# Designing a minibinder for a DUF6935 protein

The target is a DUF6935 domain-containing protein from an Erysipelotrichia bacterium.

Target sequence: MEKTFTYEKIPQNVEELKALSNLHDEYEVASLVVLVLAAYEHNVEEMINMYDYLNGPSEVSRYQRQFIDDRLKGKEYVARSYFNGTSPENNYTPEIPYSITVRDNPYSYDQEGYVTLFITSSGADSDRKVQLRKKGDQYFLWECYLWPDIRIPVKDDPWA

Starting binder, the first template: DRNREKLREIRRKIYKAQEALKDGDITFDEFTERMEEIKREFEEKEKNGEIDVEPDKDLKETVNQDPEDIRENLGVPPDN

In silico complex, binder last:
Amino acid sequence: MEKTFTYEKIPQNVEELKALSNLHDEYEVASLVVLVLAAYEHNVEEMINMYDYLNGPSEVSRYQRQFIDDRLKGKEYVARSYFNGTSPENNYTPEIPYSITVRDNPYSYDQEGYVTLFITSSGADSDRKVQLRKKGDQYFLWECYLWPDIRIPVKDDPWA
Amino acid sequence: DRNREKLREIRRKIYKAQEALKDGDITFDEFTERMEEIKREFEEKEKNGEIDVEPDKDLKETVNQDPEDIRENLGVPPDN
């Protein structure tokens, strides 16, 4: 199963993020992780606040903040790579409205209270995963695997 | 669907270890020991033909993952 979500803009703060979803749909929440990572290049502090909101009961530590900086600073294309229509050749530049497709597999729901969903990066050979944990009727980010091994944009590749 | 239930048992142990690490109930060294035991259990069941790993590539990747990488992806700072 797969679901595609479209968004007119990248949220600029937690209040705008809250307006997009009540966190009841796990596919929608997984797509919001992409949006929040994409906010890094616009405002790092607000991106961290939004990421913390998506983590729910799991607080974003100073260590995790540094981890995010290490993965995204100077590599903002990593987040953009998960938008449909992007590629190394177009500097991972999506058209607006932004479009994200989220997929499951036969094992996505095998652990009660958790879900693992998959998102295609145009810069990777295999889908990357997001793990969510259910709390009541809402889903929150448990583990994010969207960070590593995204091909650099063609414009930045000296051997392209 | 006996093989799928065995996969669920392995996955449950992984999530319980991750919960304990993230909650601060165990150290990273204790987490590593649990992950190594889970890996040995998975490998033993795989050798005995008790695990159907297709299409569950994610579980196989997770049991072979460096526990340090799992800690990082959980957002848990290093203890040592």
């Amino acid at each position: 199963m797969e679901k595609t979500f479209t968004y007119e803009k990248i949220p600029q703060n937690v209040e705008e993020l809250k307006a997009l979803s009540n966190l009841h749909d796990e596919y929608e929440v997984a797509s919001l992780v992409v949006l929040v990572l994409a906010a890094y290049e616009h405002n790092v502090e607000e991106m961290i606040n939004m990421y913390d909101y998506l983590n729910g009961p799991s607080e974003v530590s100073r260590y995790q903040r540094q981890f995010i900086d290490d993965r995204l600073k100077g590599k903002e294309y990593v987040a953009r790579s998960y938008f449909n229509g992007t590629s190394p050749e177009n500097n991972y530049t999506p058209e607006i409205p932004y479009s994200i497709t989220v997929r499951d597999n036969p094992y996505s729901y095998d652990q009660e209270g958790y879900v693992t969903l998959f998102i295609t990066s145009s810069g990777a050979d295999s889908d990357r995963k997001v793990q969510l944990r259910k709390k009541g009727d809402q889903y929150f980010l448990w583990e994010c695997y969207l960070w590593p091994d995204i091909r650099i944009p063609v414009k930045d590749d000296p051997w392209a | 669907d006996r093989n799928r239930e065995k996969l669920r048992e392995i996955r449950r142990k992984i999530y319980k270890a991750q919960e304990a690490l993230k909650d601060g109930d165990i150290t990273f060294d204790e987490f590593t020991e649990r992950m190594e035991e889970i890996k040995r259990e998975f490998e033993e069941k795989e050798k005995n033909g008790e695990i159907d790993v297709e299409p569950d590539k994610d579980l196989k990747e997770t049991v072979n993952q460096d526990p340090e990488d799992i800690r990082e992806n959980l957002g848990v700072p290093p203890d040592n």

Every structure and effect on binding here comes from computer prediction, not measurement.

## 1. Glu72→Thr

Binder Glu72, in helix 4, rests on target Phe67 and forms a salt bridge with target Arg71. Would Glu72→Thr hurt binding?

No, it is predicted to have little effect, and the template stays. Threonine keeps the Phe67 contact without the salt bridge, so that charge pair seems dispensable.

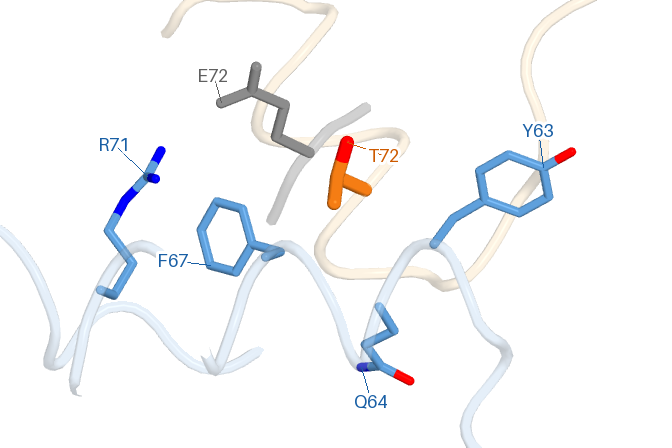
Glu72→Thr beside target Tyr63, Gln64, Phe67 and Arg71, with the old side chain gray, the new one orange and the target blue. Each close-up shows one of several predicted models, with close polar atoms joined by dashes; the discussion ignores those that don't recur across predictions.

## 2. Arg12→His and Pro55→Val

Binder Arg12, in helix 1, grazes target Gln111, while loop residue Pro55 lies against target Tyr107. Is a variant with both swaps better or worse?

Neither: predicted binding is about the same, so the template stands. Histidine hydrogen-bonds to Gln111, and valine, small and nonpolar like proline, still meets Tyr107.

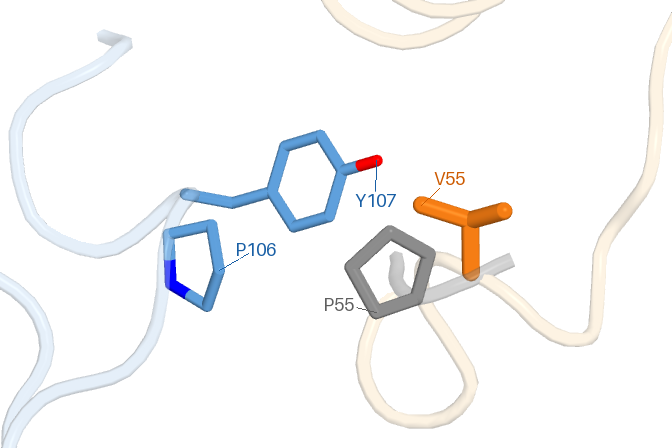
Pro55→Val beside target Pro106 and Tyr107.

## 3. Asp29→Glu

Binder Asp29, in helix 2, has no lasting target contact. Does Asp29→Glu loosen the hold?

No, the modelled hold is essentially unaffected, and the template is kept. Glutamate also stays clear of the target, though binder Asp58 now touches target Phe118.

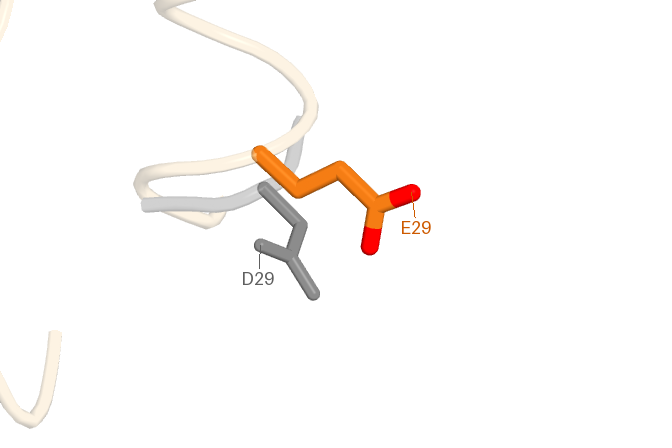
Asp29→Glu, with no target residue close enough to draw.

## 4. Gln18→Ile and Leu74→Arg

Binder Gln18, in helix 1, hydrogen-bonds to target Trp142 and Glu143, and Leu74, in helix 4, leans on the same pair. Would this variant bind less well?

Yes, less well in the prediction, so it is dropped. No reliable binding arrangement emerges. Losing hydrogen bonds or replacing a nonpolar contact with a charge could each be responsible.

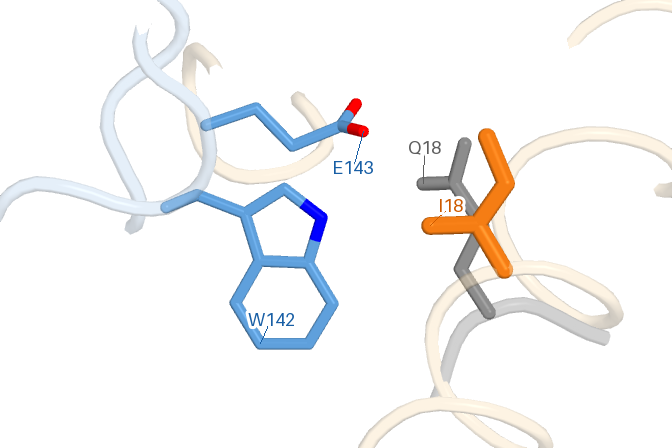
Gln18→Ile laid onto the template's pose, beside target Trp142 and Glu143.

## 5. Lys22→Arg and Asp56→Ser

Binder Lys22, in helix 1, lies on target Trp142 and hydrogen-bonds to its backbone. Loop residue Asp56 touches target Tyr107. Would the double swap outcompete the template?

Probably not; they are predicted to be evenly matched, and the template remains. Arginine still covers Trp142 but hydrogen-bonds to target Ser58 instead, while serine loses Tyr107. Another long, positive side chain seems acceptable at 22.

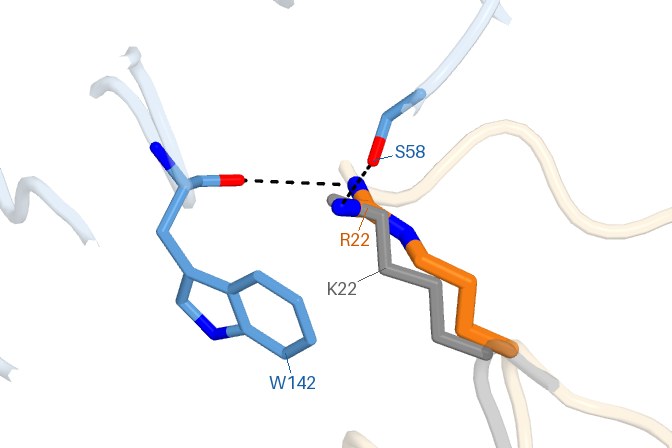
Lys22→Arg beside target Ser58 and Trp142.

## 6. Gly75→Phe

Binder Gly75 sits in a loop that skims target Ser61, Tyr63 and Gln64. Would Gly75→Phe hurt binding?

Yes, it is predicted to hurt badly and is discarded. The binder finds no convincing placement. Perhaps the ring has no room, or the loop needs a backbone shape that glycine allows.

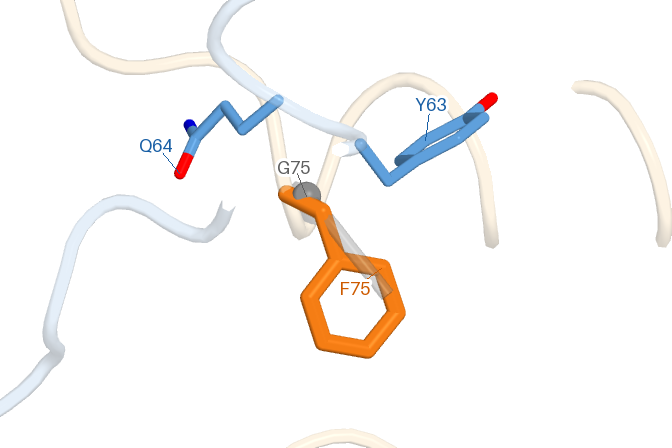
Gly75→Phe laid onto the template's pose, beside target Tyr63 and Gln64.

## 7. Gln18→Ala and Glu19→Met

Binder Gln18 hydrogen-bonds to target Trp142 and Glu143. Its neighbor Glu19 hydrogen-bonds to target Tyr114, pairs with Arg133 and touches Trp142. Does a variant with both swaps bind more or less tightly?

About equally, by prediction, leaving the template in place. Alanine loses contact, and methionine lies against Tyr114 and Trp142. Either the polar bonds contribute little or the nonpolar packing compensates.

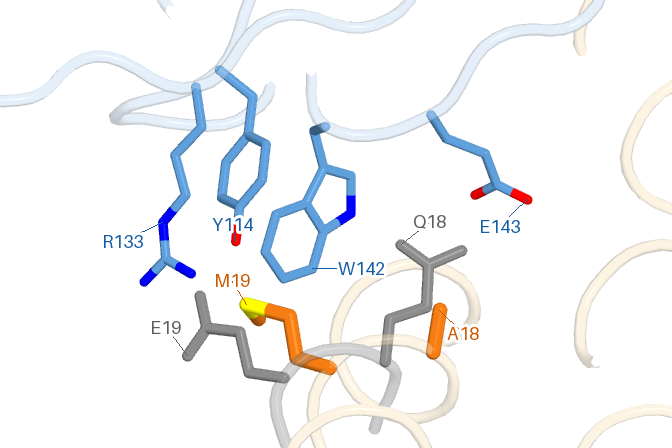
Gln18→Ala and Glu19→Met beside target Tyr114, Arg133, Trp142 and Glu143.

## 8. Arg71→Ile

The binder's own Arg71, in helix 4, only brushes target Tyr63. Does Arg71→Ile reduce the hold?

Yes, the predicted hold drops sharply, and the swap is set aside. No dependable pose is found. So light a contact hardly explains this; branched isoleucine may disturb the helix.

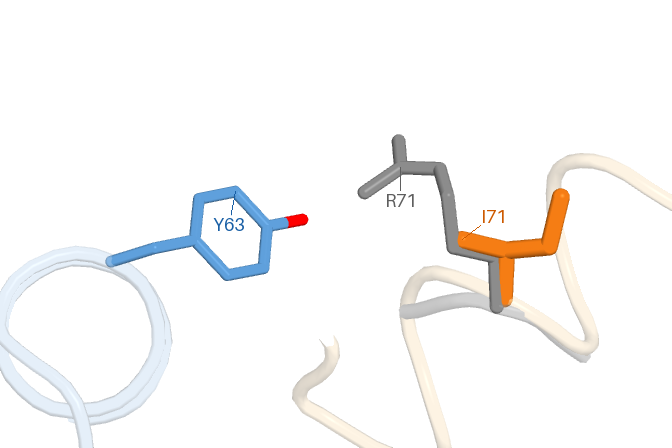
Arg71→Ile laid onto the template's pose, beside target Tyr63.

## 9. Glu19→Leu and Glu72→Gln

Binder Glu19 contacts target Tyr114, Arg133 and Trp142, and Glu72 contacts target Phe67 and Arg71. Would this variant bind less well?

No, it is expected to bind about as well, and the template is unchanged. Leucine only grazes Arg133 and Trp142, while glutamine keeps Phe67. Both salt bridges disappear, suggesting neither is essential.

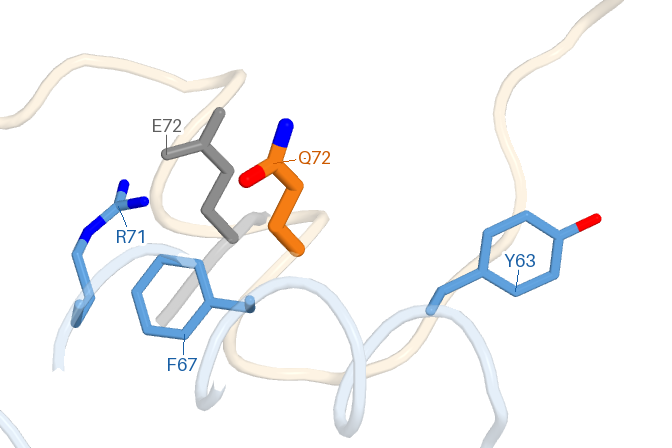
Glu72→Gln beside target Tyr63, Phe67 and Arg71.

## 10. Pro55→Met and Arg71→Ile

Binder Pro55 rests on target Tyr107, and binder Arg71 lightly touches target Tyr63. Would this pair of swaps outcompete the template?

No, it is predicted to lose heavily and is dropped. Again no trustworthy pose appears. Arg71→Ile did this alone in trial 8, so methionine offers no evident rescue.

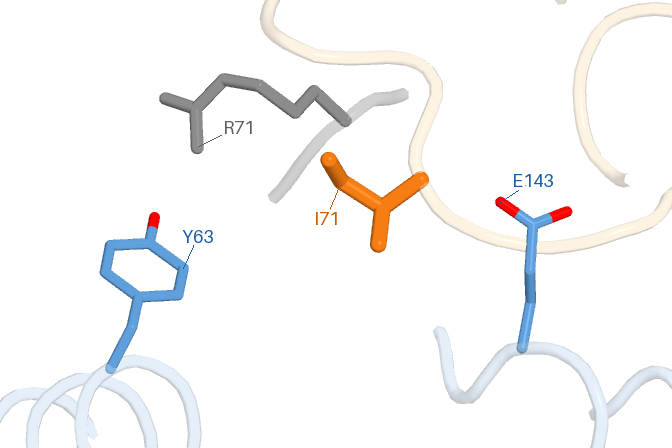
Arg71→Ile laid onto the template's pose, beside target Tyr63 and Glu143.

## 11. Thr32→Ala

Binder Thr32, in helix 2, makes no regular contact with the target. Would Thr32→Ala hurt binding?

No, it is predicted to help, and this becomes the template. Alanine stays off the target too. Binder Asp58 gains target Phe118, but it also did so in neutral trials, so contacts leave the gain unexplained. Alanine favors helices and may steady the fold.

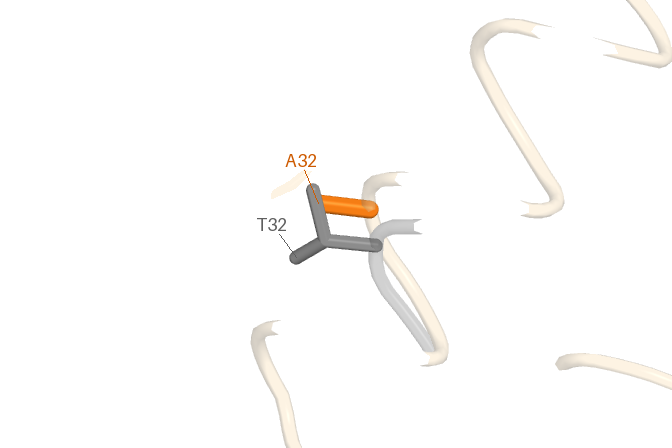
Thr32→Ala, with no target residue close enough to draw.

## 12. Gln65→Met and Glu72→Asp

Binder loop residue Gln65 just reaches target Tyr145, while Glu72 touches target Phe67 and pairs with target Arg71. Is the variant better or worse?

Better: predicted binding improves, and both swaps enter the template. Methionine settles against Tyr145. Aspartate gives up the salt bridge, lies against Tyr63 and Phe67, and hydrogen-bonds to Tyr63, which binder Arg71 stops doing. Either swap could account for the gain.

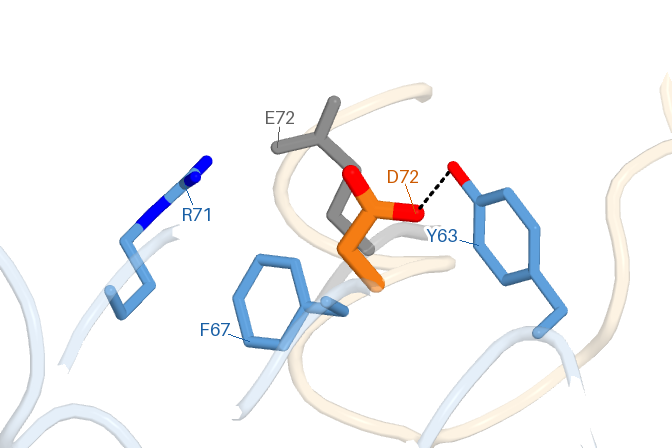
Glu72→Asp beside target Tyr63, Phe67 and Arg71.

## 13. Asp72→Glu

Binder Asp72 now contacts target Tyr63 and Phe67. Does Asp72→Glu, with Met65 retained, weaken the hold?

Yes, the modelled hold is reduced, so aspartate stays. Glutamate regains the salt bridge to target Arg71 but leaves the Tyr63 hydrogen bond to binder Arg71. This isolates a benefit of aspartate, whose shorter reach probably suits Tyr63.

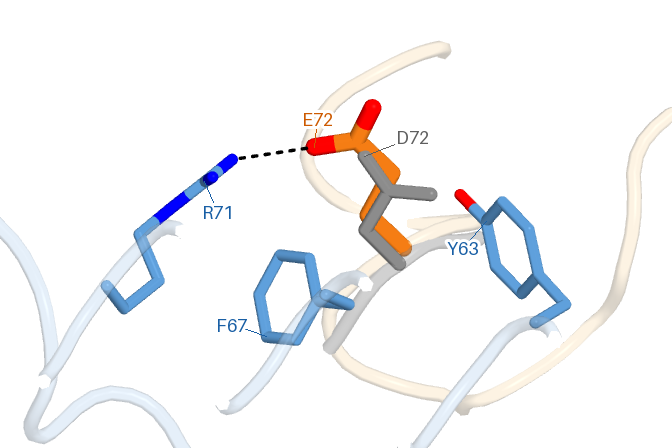
Asp72→Glu beside target Tyr63, Phe67 and Arg71.

## 14. Pro77→Tyr

Binder Pro77, in the final loop, sits against target Tyr63. Would Pro77→Tyr bind less well?

Yes, far less well by prediction, and proline is kept. Tyrosine touches both Tyr63 and target Ser61, so lost contact is not the explanation. Proline's compact, rigid ring may hold the loop in shape.

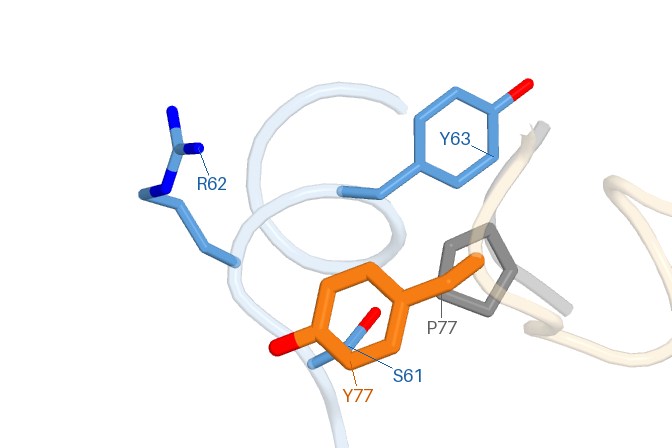
Pro77→Tyr beside target Ser61, Arg62 and Tyr63.

## 15. Arg11→Ile

Binder Arg11, in helix 1, makes glancing contact with target Tyr107, Asp110 and Gln111. Would Arg11→Ile outcompete the template?

No, it is expected to lose by a wide margin and is rejected. Isoleucine makes no stable contact, and binder Lys22, Asp72 and Asn73 lose hydrogen bonds to the target. Arginine's reach and charge near Asp110 may help align the whole binder.

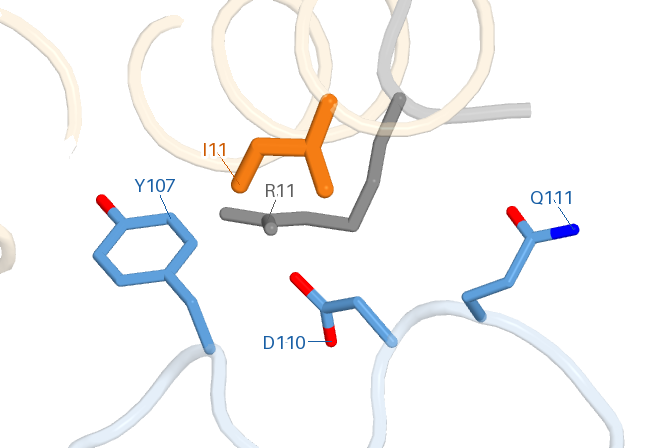
Arg11→Ile beside target Tyr107, Asp110 and Gln111.

## 16. Lys22→Ile and Pro55→Val

Binder Lys22 lies on target Trp142, hydrogen-bonding to its backbone and to target Ser58. Pro55 touches target Tyr107. Would these swaps hurt binding?

Yes, they are predicted to hurt greatly, so the template stands. No credible pose forms. Valine was tolerated in trial 2, which casts suspicion on isoleucine, whose side chain cannot hydrogen-bond, though it is not tested alone.

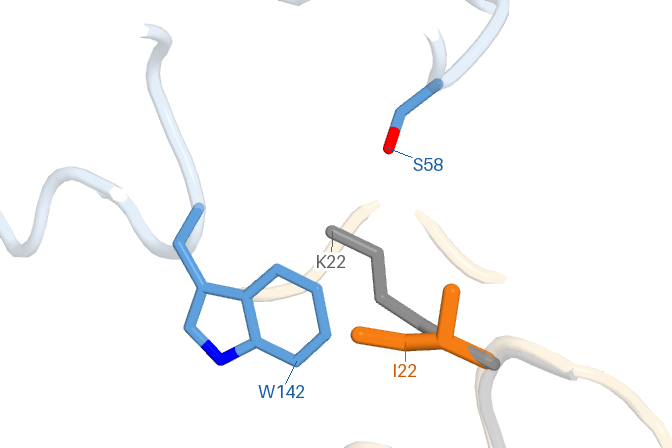
Lys22→Ile laid onto the template's pose, beside target Ser58 and Trp142.

## 17. Gln18→Lys

Binder Gln18 hydrogen-bonds to target Trp142 and Glu143. Is the Gln18→Lys variant a stronger or weaker binder than the template?

Stronger, by prediction, and the swap joins the template. Lysine forms a salt bridge with Glu143 and hydrogen bonds to target Gln131 and Tyr145. Its compact, charged tip probably fits well among these three strand and loop residues.

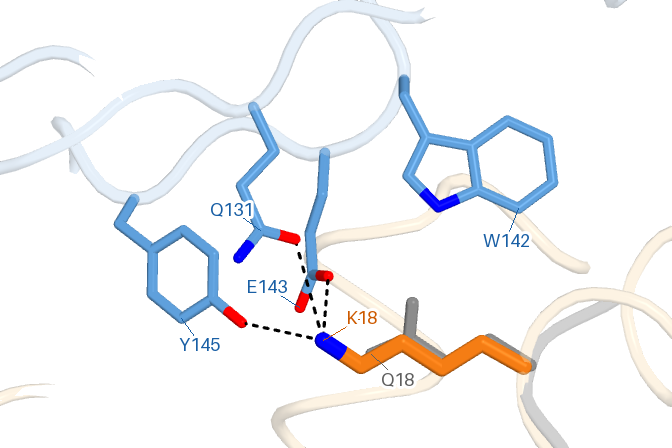
Gln18→Lys beside target Gln131, Trp142, Glu143 and Tyr145.

## 18. Arg4→Phe

Binder Arg4, early in helix 1, hydrogen-bonds to target Pro106's backbone, touches Tyr107 and pairs with Asp110. Does Arg4→Phe loosen the hold?

No, the computed hold is about the same, and arginine stays. Phenylalanine lies against Pro106 and Tyr107, while binder Arg8 also loses its Asp110 salt bridge. Ring packing may offset the lost polar bonds.

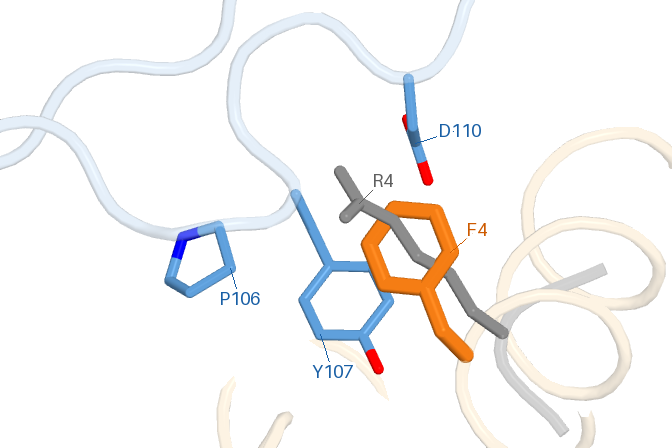
Arg4→Phe beside target Pro106, Tyr107 and Asp110.

## 19. Lys18→Arg

Binder Lys18 bonds to target Gln131, Glu143 and Tyr145. Would Lys18→Arg bind less well?

Yes, it is predicted to bind far less well, so lysine remains. Arginine makes the same bonds, so contacts do not explain the drop. Its broader tip may fit poorly.

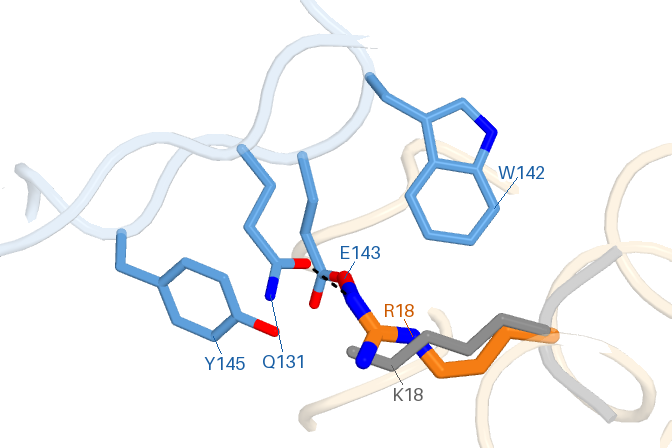
Lys18→Arg beside target Gln131, Trp142, Glu143 and Tyr145.

## What the target wants

The best design, from trial 17, carries Gln18→Lys, Thr32→Ala, Gln65→Met and Glu72→Asp. It is predicted to bind far better than the start, with a confidently modelled interface.

Final binder: DRNREKLREIRRKIYKAKEALKDGDITFDEFAERMEEIKREFEEKEKNGEIDVEPDKDLKETVNMDPEDIRDNLGVPPDN

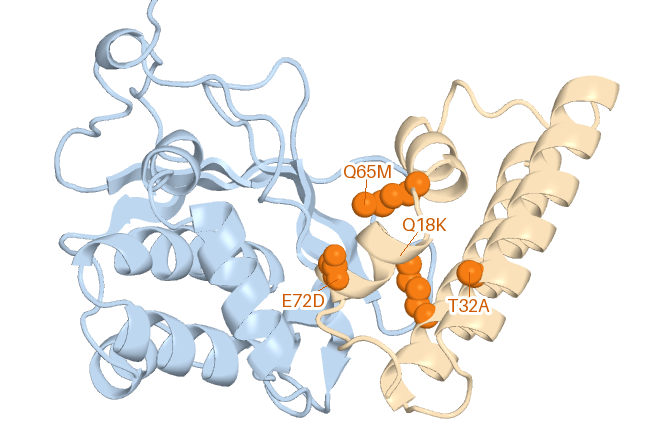
The final complex, with the target pale blue, the binder pale orange and changed side chains as orange spheres.

Along binder helix 1, the predictions favor arginine at 11 near target Asp110, lysine specifically at 18 against Glu143, and lysine or arginine at 22 across Trp142. Binder positions 4 and 19 are more forgiving.

At the binder's other end, they favor short Asp72 and compact Pro77 against target Tyr63. Met65 on target Tyr145 is compatible, though its own benefit is unproven. Away from the interface, alanine is preferred to threonine at 32.

The final model also sets binder Tyr15 on target Tyr114, Asp58 and Thr62 on Lys129, and Asn73 and Leu74 along the Trp142–Cys144 strand, though none is varied alone.

The predictions argue against isoleucine at binder positions 11, 71 and probably 22, large aromatic rings at 75 and 77, and arginine at 18. Even residues that scarcely touch this target can be costly to replace.